The site on protein ninG, from a phage of enterobacteria, poses a mixed chemical problem. Its helices and loops set acidic and basic side chains right beside exposed hydrophobic ones, so a binder has to cover greasy patches without burying charges that lack a partner. The binder here is a 118-residue nanobody. All structures and outcomes are computed, and no experiment supports these predictions of interface quality.

Target sequence: MAKPARRKCKICKEWFHPAFSNQWWCSPEHGTKLALERRNKEREKAEKTAEKKRRREEQKQKDKIKIRKLALKPRSYWIKQAQQAVNAFIRERDRDLPCISSGTLTSAQWDAGHYRTTAAAPQLRFDERNIHKQCVVCNQHKSGNLVPYRVELINRIGQEAVDEIESNHNRHRWTIEECKAIKAGSNRKLKDLRNSRSEAA

Starting nanobody: EVQLVESGGGLVQPGGSLTLSCAASGFTVSSGWTAWYRQAPGKKRELVAAIWALGRAYYMDSVKGRFTISRDNAKNSVYLQMNSLRAEDTAVYYCARRDRENWNKISWGQGTLVTVSS

Predicted structure:
Amino acid sequence: MAKPARRKCKICKEWFHPAFSNQWWCSPEHGTKLALERRNKEREKAEKTAEKKRRREEQKQKDKIKIRKLALKPRSYWIKQAQQAVNAFIRERDRDLPCISSGTLTSAQWDAGHYRTTAAAPQLRFDERNIHKQCVVCNQHKSGNLVPYRVELINRIGQEAVDEIESNHNRHRWTIEECKAIKAGSNRKLKDLRNSRSEAA
Amino acid sequence: EVQLVESGGGLVQPGGSLTLSCAASGFTVSSGWTAWYRQAPGKKRELVAAIWALGRAYYMDSVKGRFTISRDNAKNSVYLQMNSLRAEDTAVYYCARRDRENWNKISWGQGTLVTVSS
Repeated sequence: MAKPARRKCKICKEWFHPAFSNQWWCSPEHGTKLALERRNKEREKAEKTAEKKRRREEQKQKDKIKIRKLALKPRSYWIKQAQQAVNAFIRERDRDLPCISSGTLTSAQWDAGHYRTTAAAPQLRFDERNIHKQCVVCNQHKSGNLVPYRVELINRIGQEAVDEIESNHNRHRWTIEECKAIKAGSNRKLKDLRNSRSEAA
Repeated sequence: EVQLVESGGGLVQPGGSLTLSCAASGFTVSSGWTAWYRQAPGKKRELVAAIWALGRAYYMDSVKGRFTISRDNAKNSVYLQMNSLRAEDTAVYYCARRDRENWNKISWGQGTLVTVSS
């Protein structure tokens, strides 16, 4: 029987004559090393695949928990979320304007102050004509400072609009779906406004 | 449609004076808020002065006593009288407007350059 053609050992790269057709190592020591290298490569591949799968499953579980937590939130949570989004838009809309009630251009903090309060007129709590930037002193320490607020409100939006706000007694109970829509709409308005100001620079 | 056209910018020496004009069309300057903004190179646009529908004026602290905002209802125009000019007043000056019926939106002019240098 003719000998198989010589081969390079996959470990040491030296030529040898194999004794059988599937021999790719020149010695038992190199046969053992080759087997260990193949086993290590397979283990590393399996580890990478298992890690990737584990990260996907972790993300899936985090997403499921987040959705369940949001579904349990009460109406008051969504009213607060909507009000925060509206207030952030109002502060940016009025960023360069003075406090509506005192006329100051400087304050340690800026609030979004309501002309008609959320307690007195809940139907107007998200009405952007009823909310203007106000210094923290006027809003929190002078109960909204509403007499000079009204004077300046008439200057900004006109007597007819202020009369409409003052005469609106048609109370409304905001639904969760309405609050989600208001939150999303106000966040979009805020993003658009910031983008337009960045481009105008 | 609302348009604002600024004019009167130019080169002036420190301590000098300049009058900016803003000719308005598509709205009445007495019916809303009109303001002058400025933007120096590398800086954010900032409010300089404003005039309200009822004639009250506001000024940033650094220009109080030096700048005067005014308007002419017959010419439908707003002015910024700038006195005692400083190098720091160098900027592009913009006329801006908010409408009573669309308070959420600011309309801008094209700008006019003021350069204060010796």

Numbering runs sequentially along each chain, with no antibody scheme. At the start, the nanobody's CDR3 places R98 against target R93 and D94, R100 against target I157 and G158, and W103 and N104 around target R93. From the other CDRs, W33, W52 and Y58 cover the area of target L97 and P98, while framework Y37 and L47 meet target D96. Each step mutates the best design so far and is compared with it, and only an improvement is carried forward.

## Step 1: R100P

R100P, in CDR3, is expected to hurt, though with some doubt. Arginine lies against target I157 and G158, whereas proline reaches only I157. Binder W108 gains contact with target A200, but binder R98 loses its salt bridge to target D94.

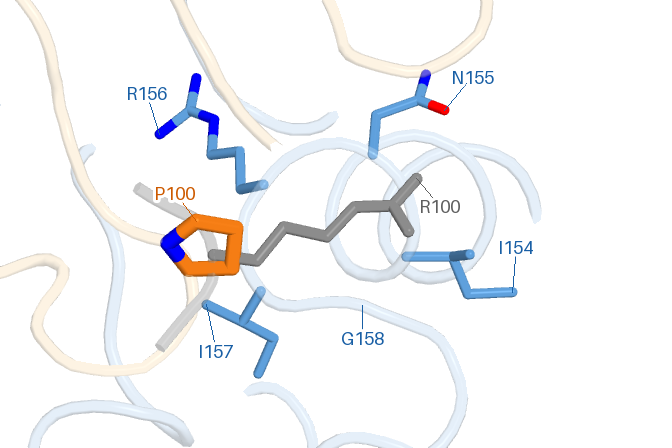
R100P near target I157 and G158, with the old side chain gray, the new one orange and target residues blue. Only one of the repeated predictions is pictured each time, with dashes for its possible hydrogen bonds; the discussion ignores those that don't recur across predictions.

## Step 2: R98H

The CDR3 mutation R98H is expected to hurt badly. Arginine forms a salt bridge with target D94 and a hydrogen bond to the backbone of target R93, despite the nearby positive charges of target R93 and R197. With histidine, the binder cannot be placed reliably. A shorter, mostly neutral side chain presumably cannot supply the same anchor.

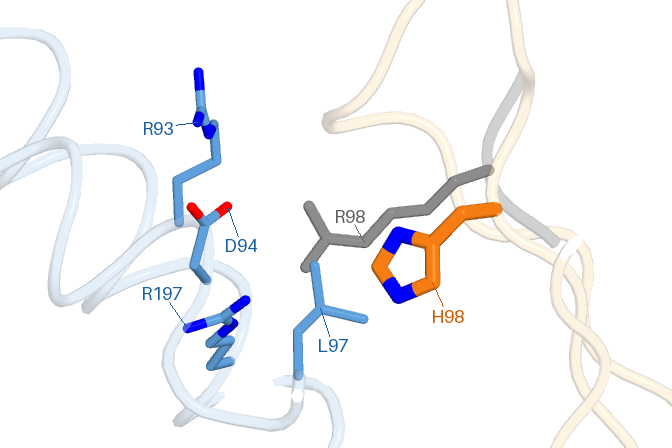
R98H with target R93, D94, L97 and R197.

## Step 3: R100M

R100M is also expected to hurt a great deal. The model settles on no dependable arrangement, so there are no new contacts to compare with arginine's at target I157 and G158, and the size of the loss goes unexplained.

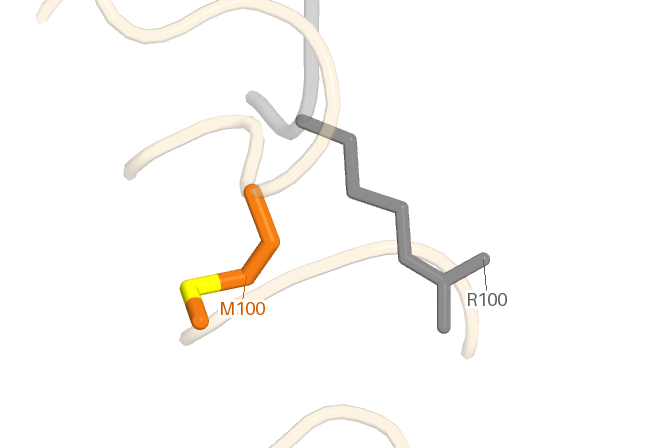
R100M, with the old binder laid onto the new pose and no target residue close enough to draw.

## Step 4: Y59F

Y59F, in CDR2, is expected to make little difference. Neither ring keeps a steady hold on the target. The binder shifts, with its K44 pairing with target E199 and its W52 meeting target L105, but there is no net gain and tyrosine stays.

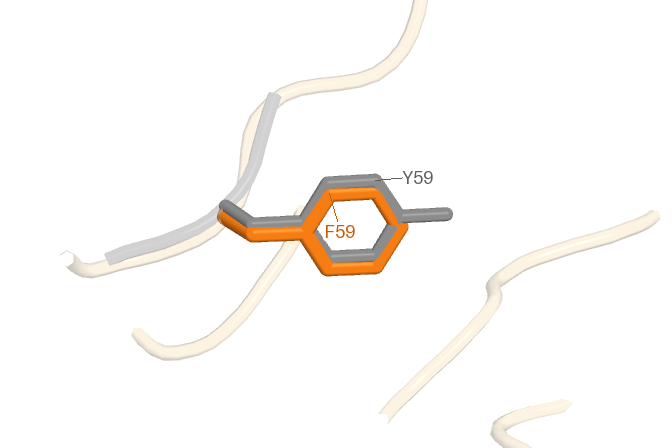
Y59F, with the old binder overlaid on the new pose and no target residue in drawing range.

## Step 5: R100L

The prediction for R100L is that it hurts. Leucine keeps target I157 but loses G158, and the binder moves. Its Y58 gains a hydrogen bond to target E152, while its R98 loses the bridge to target D94 and its W103 leaves target L97 and R156. Matching a hydrophobic neighbour seems insufficient here.

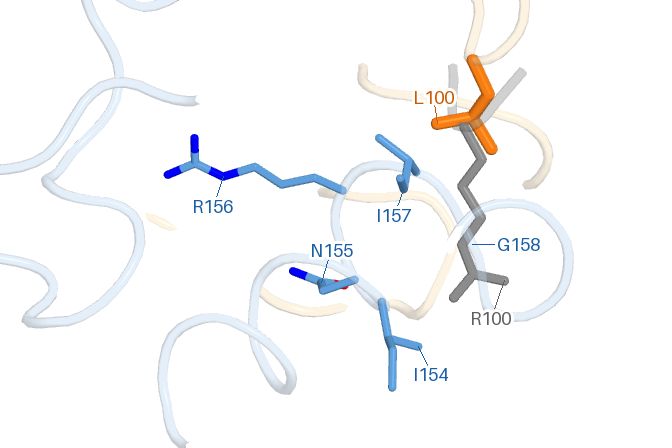
R100L beside the target stretch from I154 to G158.

## Step 6: W33D

In CDR1, W33D is expected to hurt. Tryptophan rests on target L97, while aspartate finds no lasting partner. The shifted binder gains hydrogen bonds elsewhere, but its R98 loses the bridge to target D94 and its R100 leaves target I157. A small charged group is probably a poor cover for leucine.

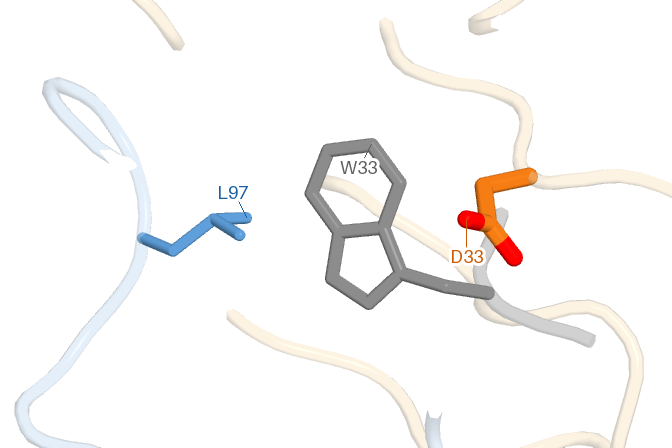
W33D next to target L97.

## Step 7: R100Y

R100Y is expected to hurt. Tyrosine keeps target I157 and adds a hydrogen bond to target R129, but gives up G158. In the altered pose, binder R98 loses its bridge to target D94 and binder W103 comes off target R156 and I157. The new bond apparently does not repay these losses.

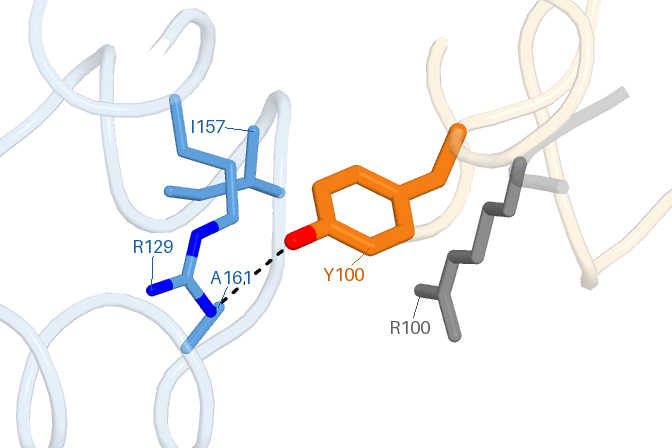
R100Y with target R129, I157 and A161, the old binder laid onto the new pose.

## Step 8: R98N

With R98N, the expectation is again that the mutation hurts. Asparagine only grazes target R93, L193 and R197, making neither arginine's salt bridge nor its backbone hydrogen bond. The pose changes, and binder W33 leaves target L97. As with histidine, reach and positive charge appear to be missing.

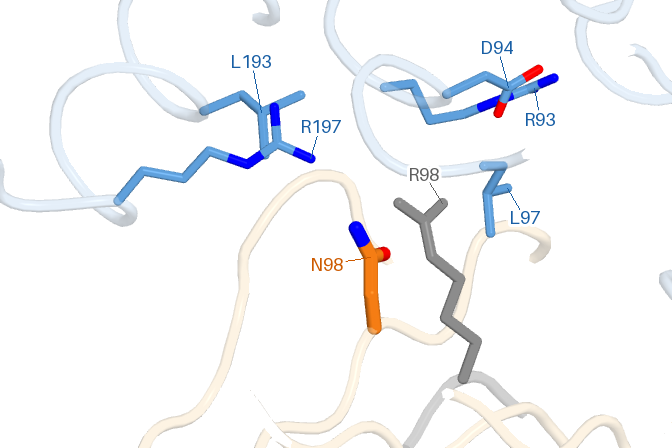
R98N among target R93, D94, L97, L193 and R197.

## Step 9: W52N

W52N, in CDR2, is expected to help greatly and is carried forward. Tryptophan lies across target P98, E152 and R156. Asparagine trades that coverage for a hydrogen bond to E152, and neighbouring binder A53 now meets target N155. A small hydrogen-bond donor likely suits this charged patch better than a bulky ring and may let the loop settle closer.

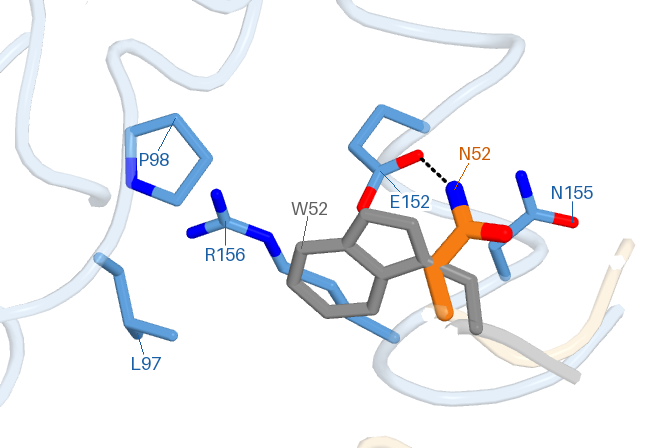
W52N with target L97, P98, E152, N155 and R156.

## Step 10: R100P

Made on the design carrying N52, R100P is expected to hurt. Arginine here hydrogen-bonds to the backbone of target N155 as well as touching I157 and G158. Proline retains only I157, and its short ring has no donor to offer the target backbone.

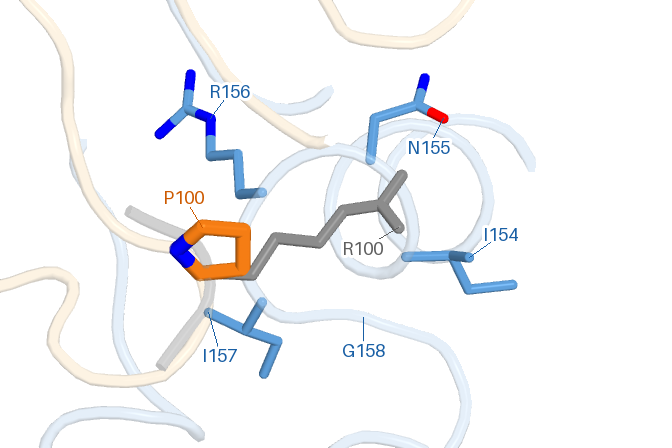
R100P alongside target N155, I157 and G158.

## Step 11: D99A

D99A, in CDR3, is expected to bring no real change. Aspartate and alanine both merely brush target R156, which suggests that the acid gains little from the nearby positive charge. The mutation is not kept.

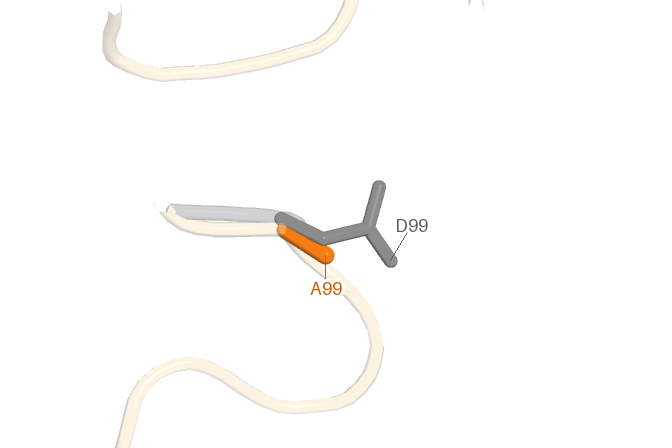
D99A, with no target residue near enough to draw.

## Step 12: W33F

W33F is expected to hurt. Tryptophan in this design covers target L97 and P98. Phenylalanine holds L97 but exchanges P98 for the charged target residues E152 and R156. Together with W33D, this suggests that the broad indole fits the hydrophobic loop better than smaller side chains do.

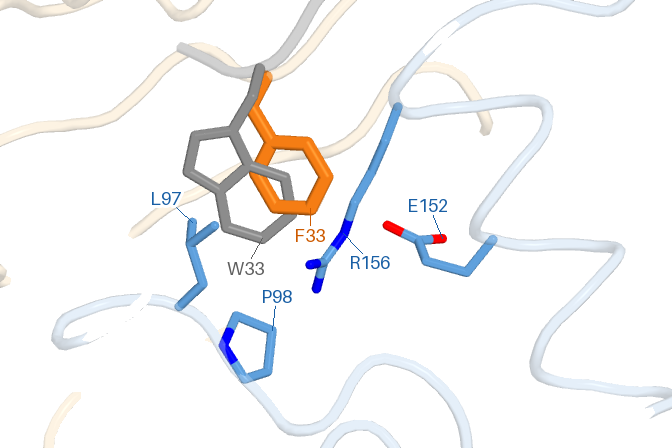
W33F with target L97, P98, E152 and R156.

## Step 13: I106E

The CDR3 mutation I106E is expected to help, and it joins W52N in the best design so far. Isoleucine hardly reaches target R197, whereas glutamate forms a salt bridge with it. That charge pair seems to outweigh the loss of the hydrogen bond from binder W103 to target D94.

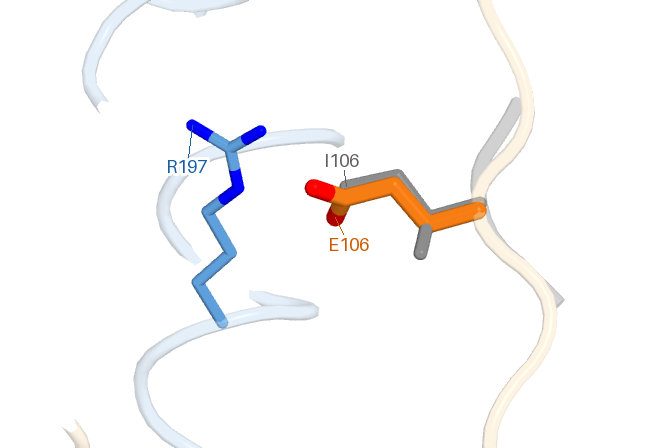
I106E beside target R197.

## Step 14: R98Q

R98Q is expected to hurt severely. Arginine's links to target D94, L97 and the R93 backbone give way to glancing contact with D96 and R197. The binder repositions, and its N52 loses the hydrogen bond to target E152. Glutamine is longer than asparagine but still neutral, so polarity alone does not appear to replace arginine.

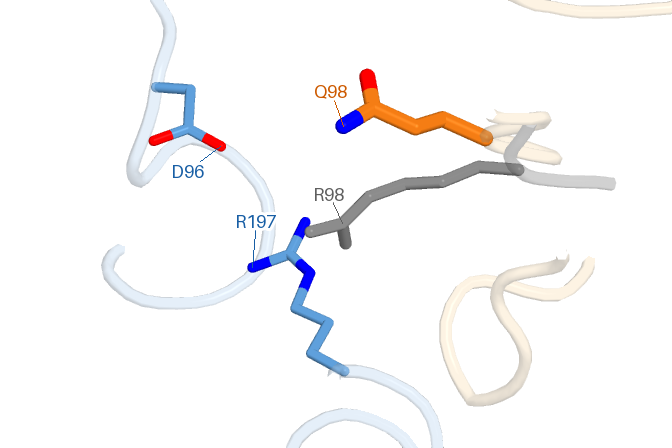
R98Q with target D96 and R197, the old binder overlaid on the new pose.

## Step 15: D99Q

D99Q is expected to be neutral and is not kept. Aspartate's faint contact with target R156 disappears. Elsewhere, gains and losses seem to cancel: for example, binder R45 gains a salt bridge to target E199 while binder M60 leaves target L105.

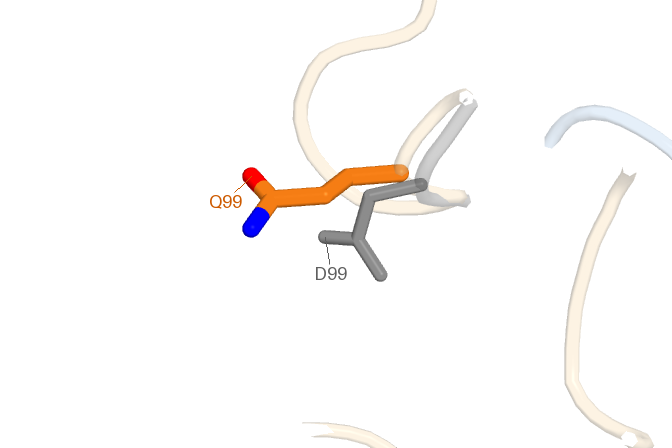
D99Q, with no target residue within drawing distance.

## Step 16: L54G

In CDR2, L54G is expected to help and is carried forward with W52N and I106E. Leucine leans on target N155, whereas glycine hydrogen-bonds to it through the binder backbone. Removing the side chain may give the loop the room or flexibility to offer this polar residue a polar partner.

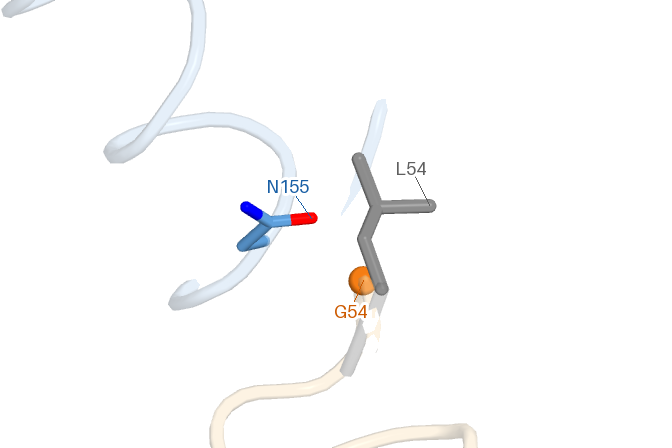
L54G next to target N155.

## Step 17: N104R

N104R, in CDR3, is expected to hurt. Arginine still lies against target F89 and R93, but lacks asparagine's hydrogen bonds to R93 and E128 and brings a positive charge close to target K189. Binder R98 also loses its bridge to target D94. A compact neutral amide, able to both donate and accept, probably fits these mixed charges better.

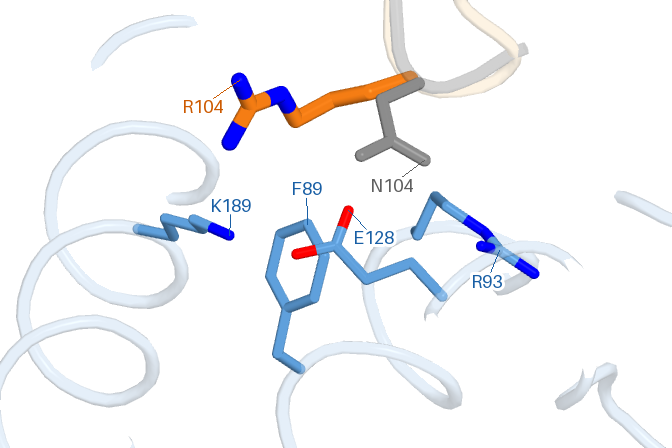
N104R among target F89, R93, E128 and K189.

## Step 18: W103E

The CDR3 mutation W103E is expected to hurt. Tryptophan spans target R93, L97, R156 and I157. Glutamate keeps only R93, forming a salt bridge with it while sitting near the like-charged target E128. Binder N104 also loses its hold on target R93. The new charge pair seems a poor exchange for broad packing.

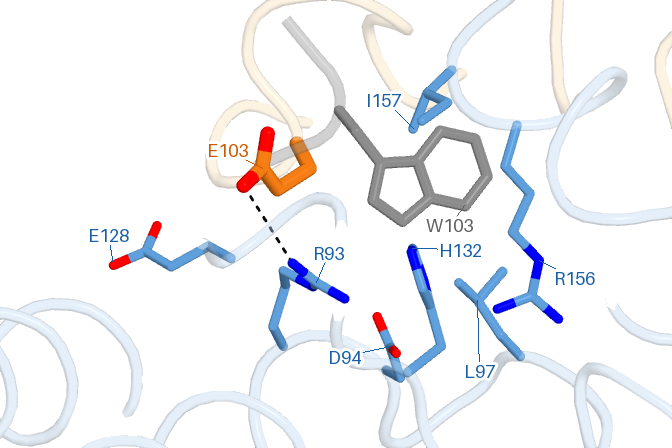
W103E with target R93, L97, E128, R156 and I157.

## Step 19: D99A

Repeated on the best design so far, D99A is expected neither to help nor to hurt. Either side chain only skims target R156, and aspartate stays.

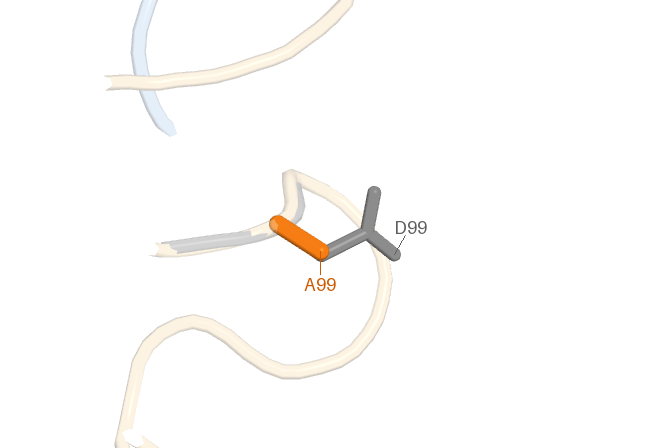
D99A, with no target residue close enough to be shown.

## The overall best design

The best design carries W52N/L54G/I106E. It ranks far above the start in predicted binding, and its interface is modelled with confidence.

Final nanobody: EVQLVESGGGLVQPGGSLTLSCAASGFTVSSGWTAWYRQAPGKKRELVAAINAGGRAYYMDSVKGRFTISRDNAKNSVYLQMNSLRAEDTAVYYCARRDRENWNKESWGQGTLVTVSS

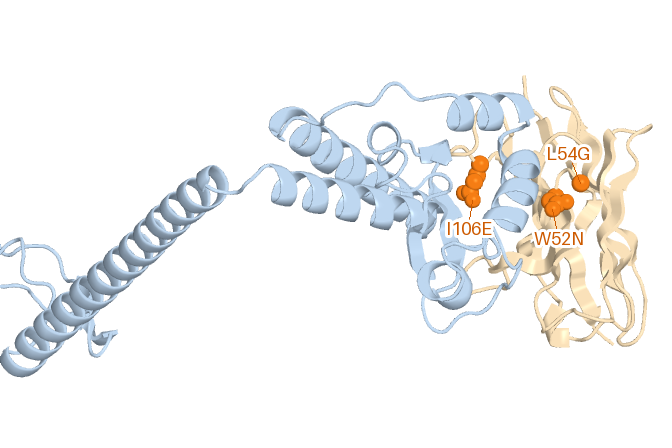
The whole final complex, with the target pale blue, the binder pale orange and the side chains that differ from the start as orange spheres.

## What this target wants

The predictions favor a CDR3 anchored by R98, which pairs with target D94 and bonds to the backbone of target R93. They favor tryptophans at binder positions 33 and 103 to cover target L97 and its surroundings, and asparagine at 104 to bond with target R93 and E128. Arginine at binder position 100, against target I157, ranks above each replacement tried, although its contacts only partly explain why.

At target E152 and N155, the preference is for small CDR2 residues that offer hydrogen bonds, through the side chain at 52 and the backbone at 54. Target R197 is well served by an acid at binder position 106. Framework Y37, Q39, L47 and M60 and CDR2 residues A53 and Y58 also meet the target, but their preferences are untested. Binder positions 59 and 99 tolerate the mutations tried.

The predictions argue against shorter neutral residues at binder position 98, uncharged hydrophobic ones at 100, smaller side chains at 33 or 103, and greasy bulk at 52 or 54. They also disfavor new charges that land beside like charges on the target while displacing existing packing or hydrogen bonds.